Interviewer: The target is a phage protein from Staphylococcaceae, and the site is mostly strand surface, with greasy side chains scattered among charged and polar ones. How does a small helical binder cover the greasy parts while satisfying their neighbours?

The target sequence: MNFSTVIRDELMQSELIQNLVGGRMRPYVEPNDTSGAFIIMTPIEPEALTKGASDTYLAEQQHFQMDVQSGNYNELKTVFKEVRRIMINELNMYPQAGGLDDYFEETKRYLISVRFIGTPQKLNYKKSII

The starting 76-residue minibinder: SLEEVRKRLRRILGTSPGKTAAEVRDEVIEVLRSAPEFSDEEVERRKSRLDRQPDDQSAADLAQVVRVIIRQIALR

Predicted starting complex, target first:
């Protein structure tokens, strides 16, 4: 299973994300529709395995760059706050220091870009018989 | 062309292991300066974003900024 699909599916569970972003989310590149707020999720080192783990599948580390853009600053902040909540609370992915919170004159868009890293519980909590 | 600029930037990201942050920054700026589509002011704004990080800018932080630049070019 591609973890970017897991992220997308989890984001789509949010009514706030559905209302403000809709289907404007895509891995690696901007979505076809950029007329509103949108999300780009980019895997970084997609096969980083935890050295010495007893179960490599359960210890697979995920590292994603999450970019959110909007022409409206308050909308951007609202969307990113929800993305961050979902990454942390639903996916066990935690924001890293650094990143950008900026305005791009060329496109008239605000952007927040933050990297998240973690060993996500939804993927690691295998579909055990229980 | 803007497409060629994006290709060159992606190549820089792909070959960045083993380079210092300063080397990667210089390569990115050279690509941006060589593109007739960008004004000097636009190049300077992008350079400022690349230089904004702390003294020991990590390769991951720099790569993140470069990915953002590649995406912003696609949106022009």
């Amino acid at each position: 299973m591609n973890f970017s699909t897991v992220i997308r599916d989890e984001l789509m569970q949010s009514e706030l994300i559905q209302n403000l972003v809709g289907g404007r989310m895509r891995p690696y590149v901007e979505p076809n529709d950029t007329s509103g707020a949108f999300i780009i999720m980019t895997p970084i080192e997609p096969e980083a395995l935890t050295k010495g783990a007893s179960d490599t599948y359960l210890a697979e580390q995920q590292h994603f760059q999450m970019d959110v853009q909007s022409g409206n600053y308050n909308e951007l902040k609202t969307v990113f706050k929800e993305v961050r909540r979902i990454m942390i609370n639903e996916l066990n992915m935690y924001p890293q220091a650094g990143g950008l919170d900026d305005y791009f004159e060329e496109t008239k868009r605000y952007l927040i870009s933050v990297r998240f890293i973690g060993t996500p519980q939804k993927l690691n909590y295998k579909k055990s018989i229980i | 062309s803007l497409e060629e600029v994006r290709k060159r930037l992606r190549r820089i990201l792909g070959t960045s292991p083993g380079k210092t942050a300063a080397e990667v920054r210089d390569e990115v700026i050279e690509v941006l300066r060589s593109a007739p589509e960008f004004s000097d002011e636009e190049v300077e704004r992008r350079k400022s974003r690349l230089d904004r990080q702390p003294d020991d800018q990590s390769a991951a932080d720099l790569a993140q900024v470069v990915r953002v630049i590649i995406r912003q070019i696609a949106l022009r």

Designer: It lays helix 4 across the strands, while helix 3 offers arginines to the target's D102 and E106. Every structure and outcome here is computed rather than measured.

Interviewer: Take the binder swap K47R, in helix 3, where the lysine has no steady target contact. Is this variant predicted to bind more poorly?

Designer: No, about equally. Arginine finds no steady partner either and keeps the charge. The starting design stays.

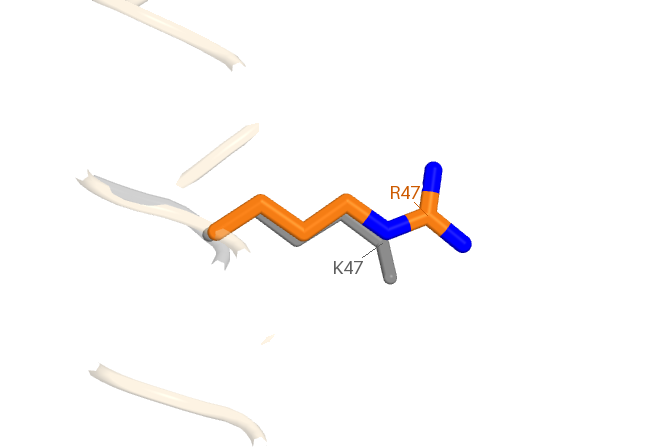
K47R, with no target residue close enough to draw; close-ups show old side chains gray, new ones orange and target residues blue. Dashes in these pictures mark polar contacts in a single prediction; the description keeps to bonds found in a majority of the models.

Interviewer: Suppose A60E and Q64K were present in helix 4. A60 grazes the target's R115, while Q64 rests against its Q65 and R115 and hydrogen-bonds to S113 and R115. Would predicted binding suffer?

Designer: Yes, badly, and no reliable pose emerges. Lysine cannot accept hydrogen bonds as glutamine does and may repel R115, but either swap could be responsible.

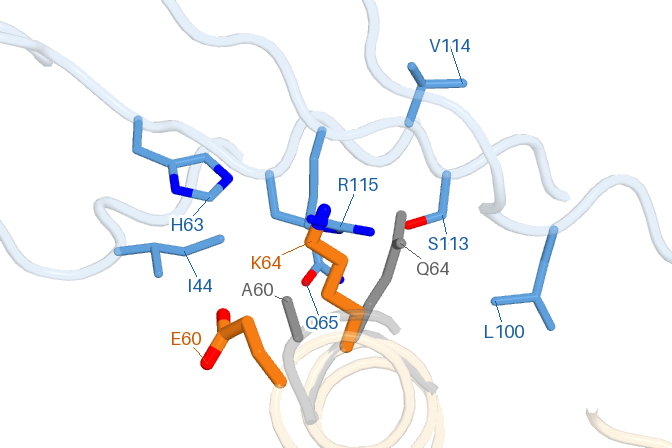
A60E and Q64K laid onto the earlier pose, near target Q65, S113 and R115.

Interviewer: S34, in helix 2, has no lasting target contact. With S34A, does the modelled hold change?

Designer: Not really. Alanine also stays clear. Binder R67 slips off target I44, apparently at little cost.

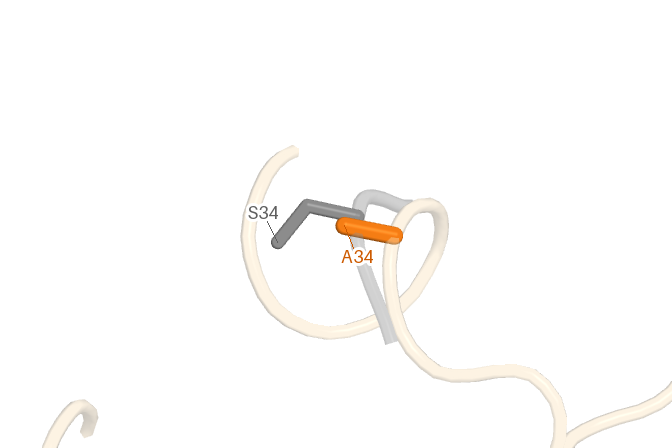
S34A, with no target residue near enough to show.

Interviewer: D51, in helix 3, also lacks a steady partner. Is D51S expected to make the binder less sticky?

Designer: No, about equally sticky. Serine gains no contact, so this charge seems dispensable.

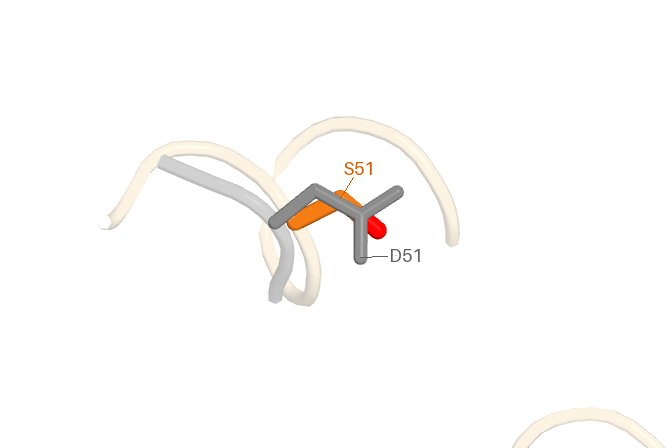
D51S, with no target residue within drawing range.

Interviewer: Loop residue S58 brushes target R115, and A74, in helix 4, brushes target E30. Do S58D and A74G compromise predicted recognition?

Designer: No, it is essentially unaffected. Aspartate forms no steady salt bridge, and glycine still skims E30. Both positions look peripheral.

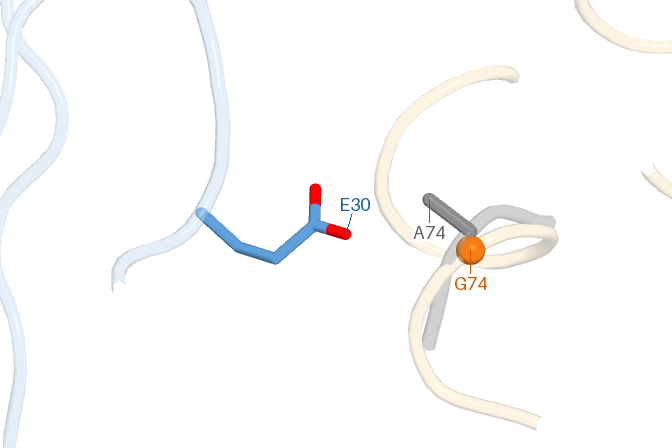
A74G beside target E30.

Interviewer: R52, in helix 3, salt-bridges target D102. R71, in helix 4, lies against target I40 and hydrogen-bonds to T42 and the Y28 backbone. Is the R52E and R71K variant a poorer binder in the model?

Designer: Yes, plainly, and its placement is uncertain. Glutamate may repel D102, and lysine lacks arginine's broad hydrogen-bonding head. Their effects can't be separated.

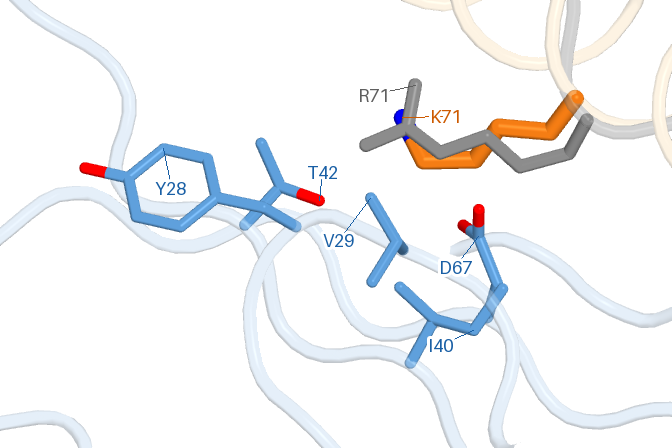
R71K near target Y28, I40 and T42.

Interviewer: Suppose helix 4 carried V68H and Q72S. V68 nestles against target L100, F104 and L111, while Q72 touches F104 and hydrogen-bonds to Q69 and T107. Would predicted binding weaken?

Designer: Yes, greatly, with no dependable pose. Histidine may be too bulky and polar for that greasy patch, serine too short to reach those partners, or both.

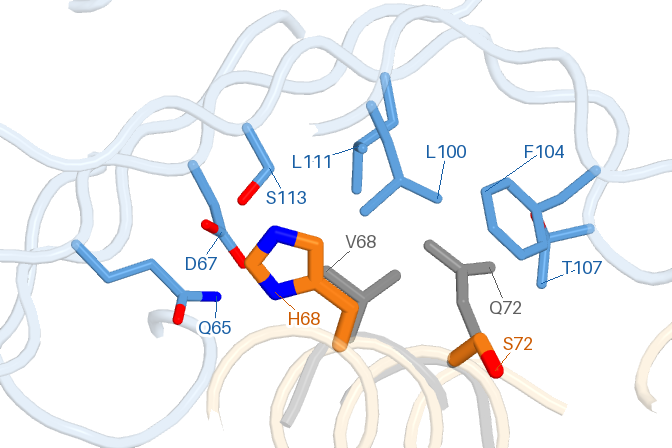
V68H and Q72S laid onto the earlier pose, near target L100, F104, T107 and L111.

Interviewer: With R52K and A60Q, replacing that bridge-forming arginine and the alanine beside target R115, does the computed hold differ?

Designer: Not really. Lysine loses the D102 bridge, and glutamine only grazes target H63 and R115. That bridge appears expendable here, at least while position 52 stays positive.

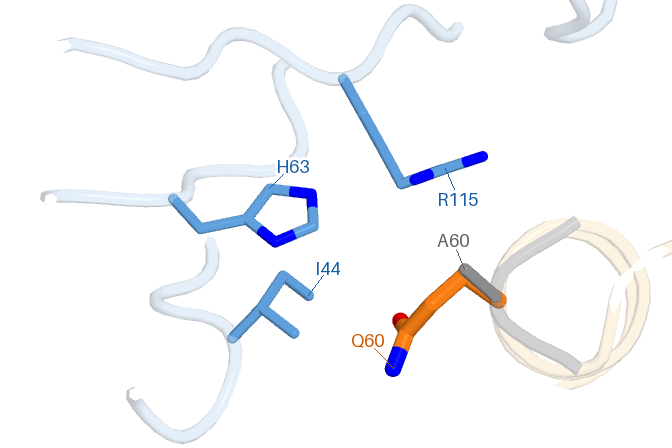
A60Q near target I44, H63 and R115.

Interviewer: Now A60F with R67Y. Besides A60's light touch on R115, R67 in helix 4 lies along target I44 and Q65 and hydrogen-bonds to Q65. Is the binder predicted to become less sticky?

Designer: Yes, much less, and it has no convincing pose. Rigid rings may crowd this edge, or the Q65 bond may be missed. Neither swap is isolated.

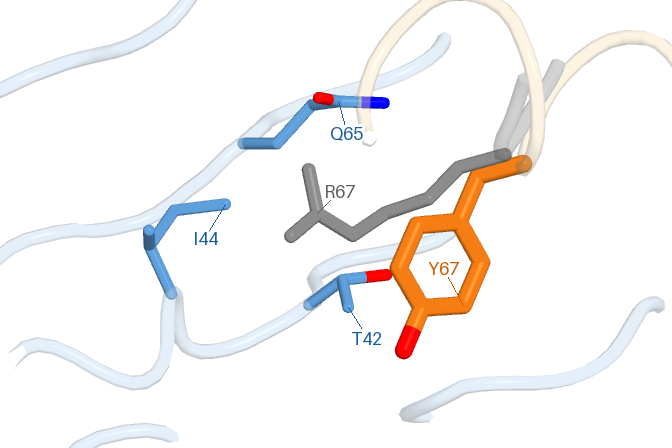
R67Y near target T42, I44 and Q65.

Interviewer: R49, in helix 3, bridges to target D102, hydrogen-bonds to the Y103 backbone and leans on F104. Does R49K, together with R67A at the Q65 contact, compromise modelled recognition?

Designer: Yes, severely, leaving the pose unresolved. Lysine may not manage all of R49's jobs, and alanine cannot make R67's side-chain bond. Either could explain it.

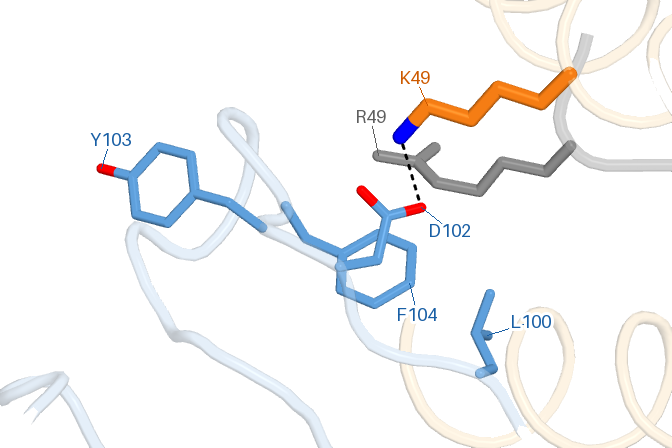
R49K near target D102, Y103 and F104.

Interviewer: L75, at the end of helix 4, rests on target E30, T34 and F38. Is the L75H variant a poorer predicted binder?

Designer: Yes, far poorer, with no trustworthy pose. This swap acts alone, and a flat, polar ring probably suits the surface around F38 less well than an aliphatic chain. The start remains the best design so far.

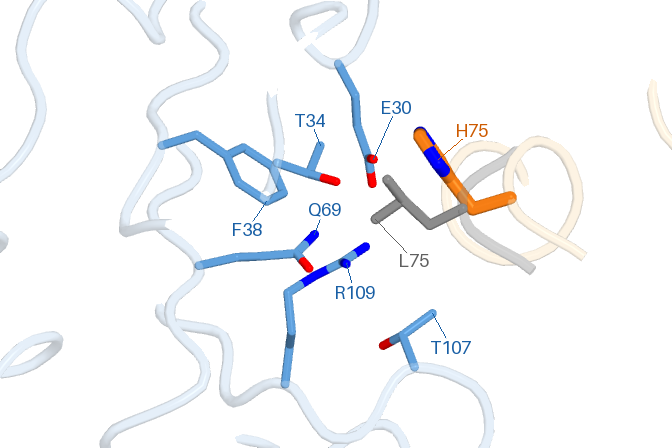
L75H near target E30, T34 and F38.

Interviewer: Suppose S16V and P17G were present, in a binder loop with no steady target contact. Would predicted binding be poorer?

Designer: No, far better, so both swaps carry forward. Neither new residue engages the target. Binder R45 gains contact with target E105, while R49's packing on F104, R52's bridge and R67's touch on I44 disappear. Those contacts don't explain the gain. Perhaps the altered loop lets the helices settle differently.

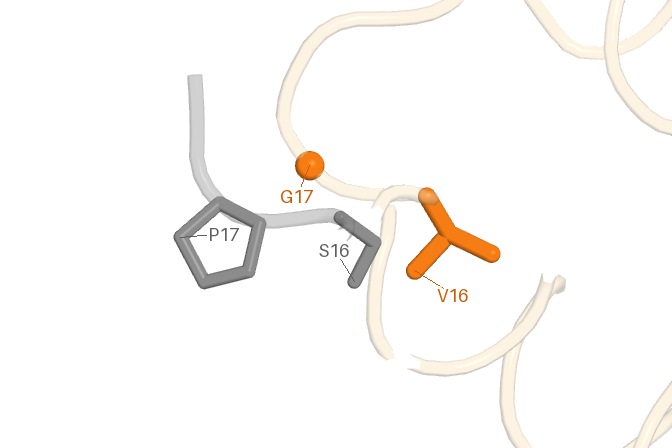
S16V and P17G, with no target residue close enough to draw.

Interviewer: In this design R46, in helix 3, bridges to target D102 and lies against F104. With R46N, does the modelled hold change?

Designer: Yes, it plainly improves, making this the best design so far. Asparagine only skims F104, but binder R49 now packs against target L100 and F104, and R52 regains D102, although R45 leaves E105. The arginines may have been competing for one spot.

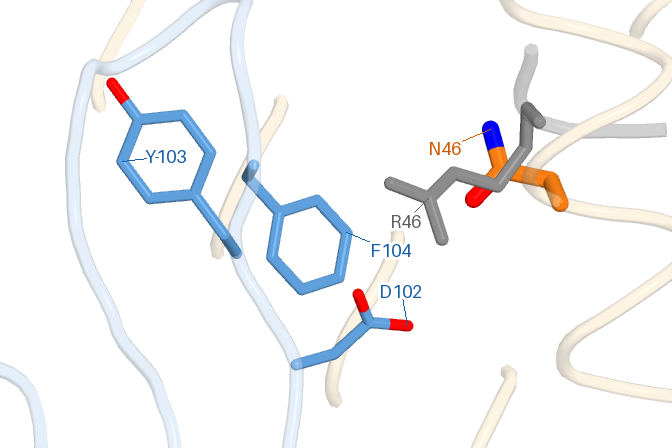
R46N near target D102, Y103 and F104.

Interviewer: L75 now touches target R109 as well as E30, T34 and F38. Is L75I expected to make the binder less sticky?

Designer: No, about the same, so leucine stays. Isoleucine keeps E30, T34 and F38 and trades R109 for T107. Set beside histidine, this suggests that aliphatic character matters more than exact branching.

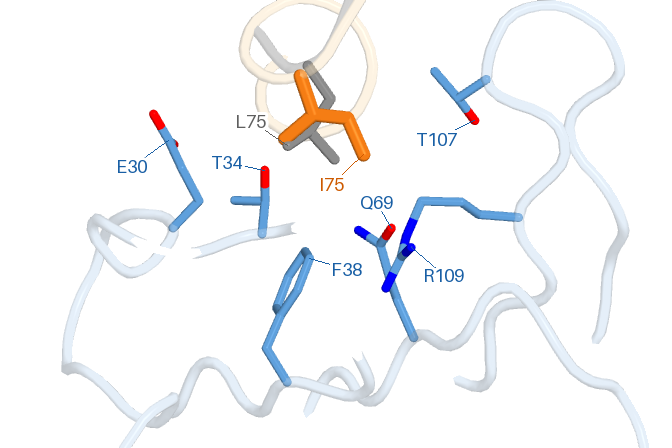
L75I near target E30, T34, F38, T107 and R109.

Interviewer: Does A60Q alone, where alanine just reaches target R115, compromise predicted recognition?

Designer: No, it is about unchanged, and alanine stays. Glutamine brushes target I44, E45, E47 and R115, probably too lightly to matter.

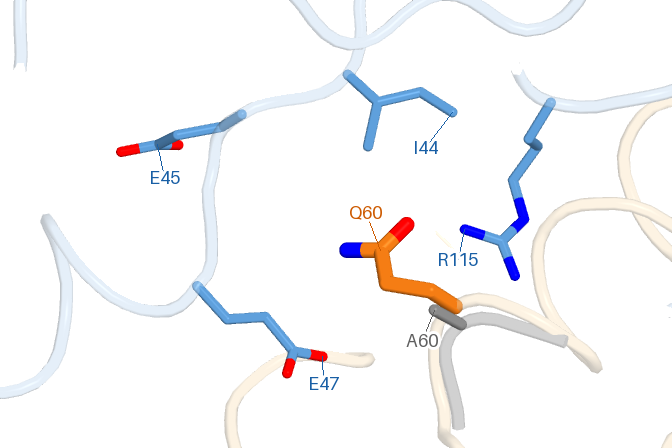
A60Q near target I44, E45, E47 and R115.

Interviewer: Q72 still hydrogen-bonds to target Q69 and T107 and touches F104. Is the Q72R variant a poorer binder in the model?

Designer: Yes, far poorer. Yet arginine keeps those contacts, packs against Q69, T107 and R109, and bonds to the backbone of F104 and R109. The contacts don't account for the drop. Confining a large positive group beside target R109 may cost more than they repay.

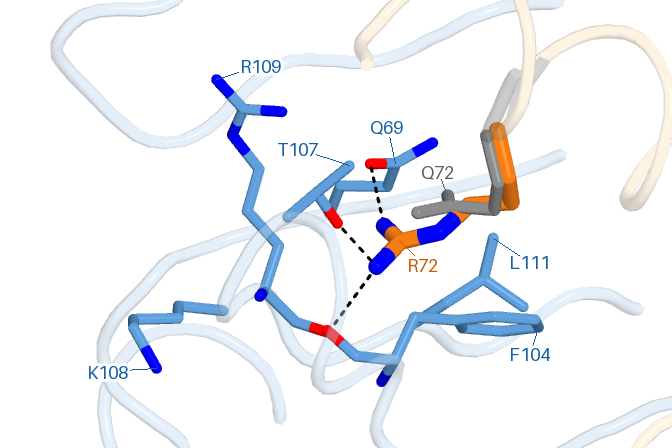
Q72R near target Q69, F104, T107 and R109.

Interviewer: Suppose V16S restored the loop serine, away from the target, alongside Q64R. Q64 hydrogen-bonds to target S113 and R115 and, through backbone, Q65. Would predicted binding fall?

Designer: Yes, plainly. Serine stays out of contact. Arginine keeps the backbone bond and leans on I44 and R115, but loses the S113 and R115 hydrogen bonds. Binder R67 also loses its Q65 bond, and L75 leaves F38. As with lysine, positive charge beside R115 is suspect, though the loop reversal may contribute.

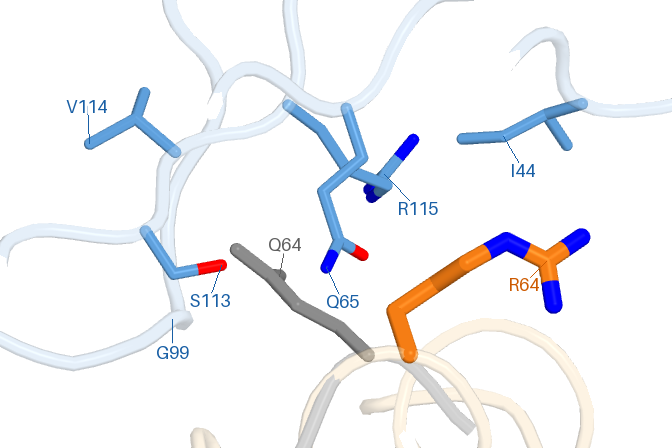
Q64R near target I44, Q65, S113 and R115.

Interviewer: Which design is best overall?

Designer: The one with S16V, P17G and R46N. It has a confidently modelled interface and is predicted to bind far better than the start.

Its sequence: SLEEVRKRLRRILGTVGGKTAAEVRDEVIEVLRSAPEFSDEEVERNKSRLDRQPDDQSAADLAQVVRVIIRQIALR

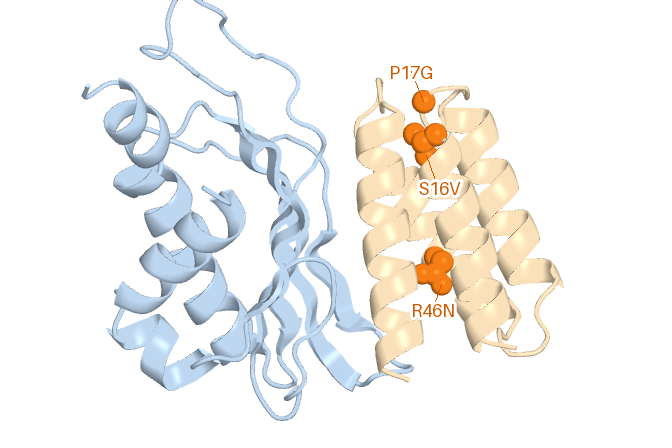
The final complex, with the target pale blue, the binder pale orange and changed side chains as orange spheres.

Interviewer: What does this target want from a binder?

Designer: The predictions favor a helix 4 that matches grease with grease: V65 and V68 over target L100, V68 also against F104 and L111, and leucine or isoleucine at 75 against F38. They favor neutral glutamines at 64 and 72, bonding to target S113 and R115 and to Q69 and T107 respectively. Binder D61 pairs with R115, and arginines 45, 49, 67 and 71 meet target E106, D102, Q65 and the Y28 backbone. Support for positions 49, 64, 67, 68 and 71 comes from paired swaps, and 45, 61 and 65 are untested.

They also favor the shorter, neutral asparagine at 46, which leaves D102 to R49 and R52, and the V16 and G17 loop pair. They disfavor histidine at 75 and arginine at 72 and, less certainly, positive charge at 64 and negative charge at 52.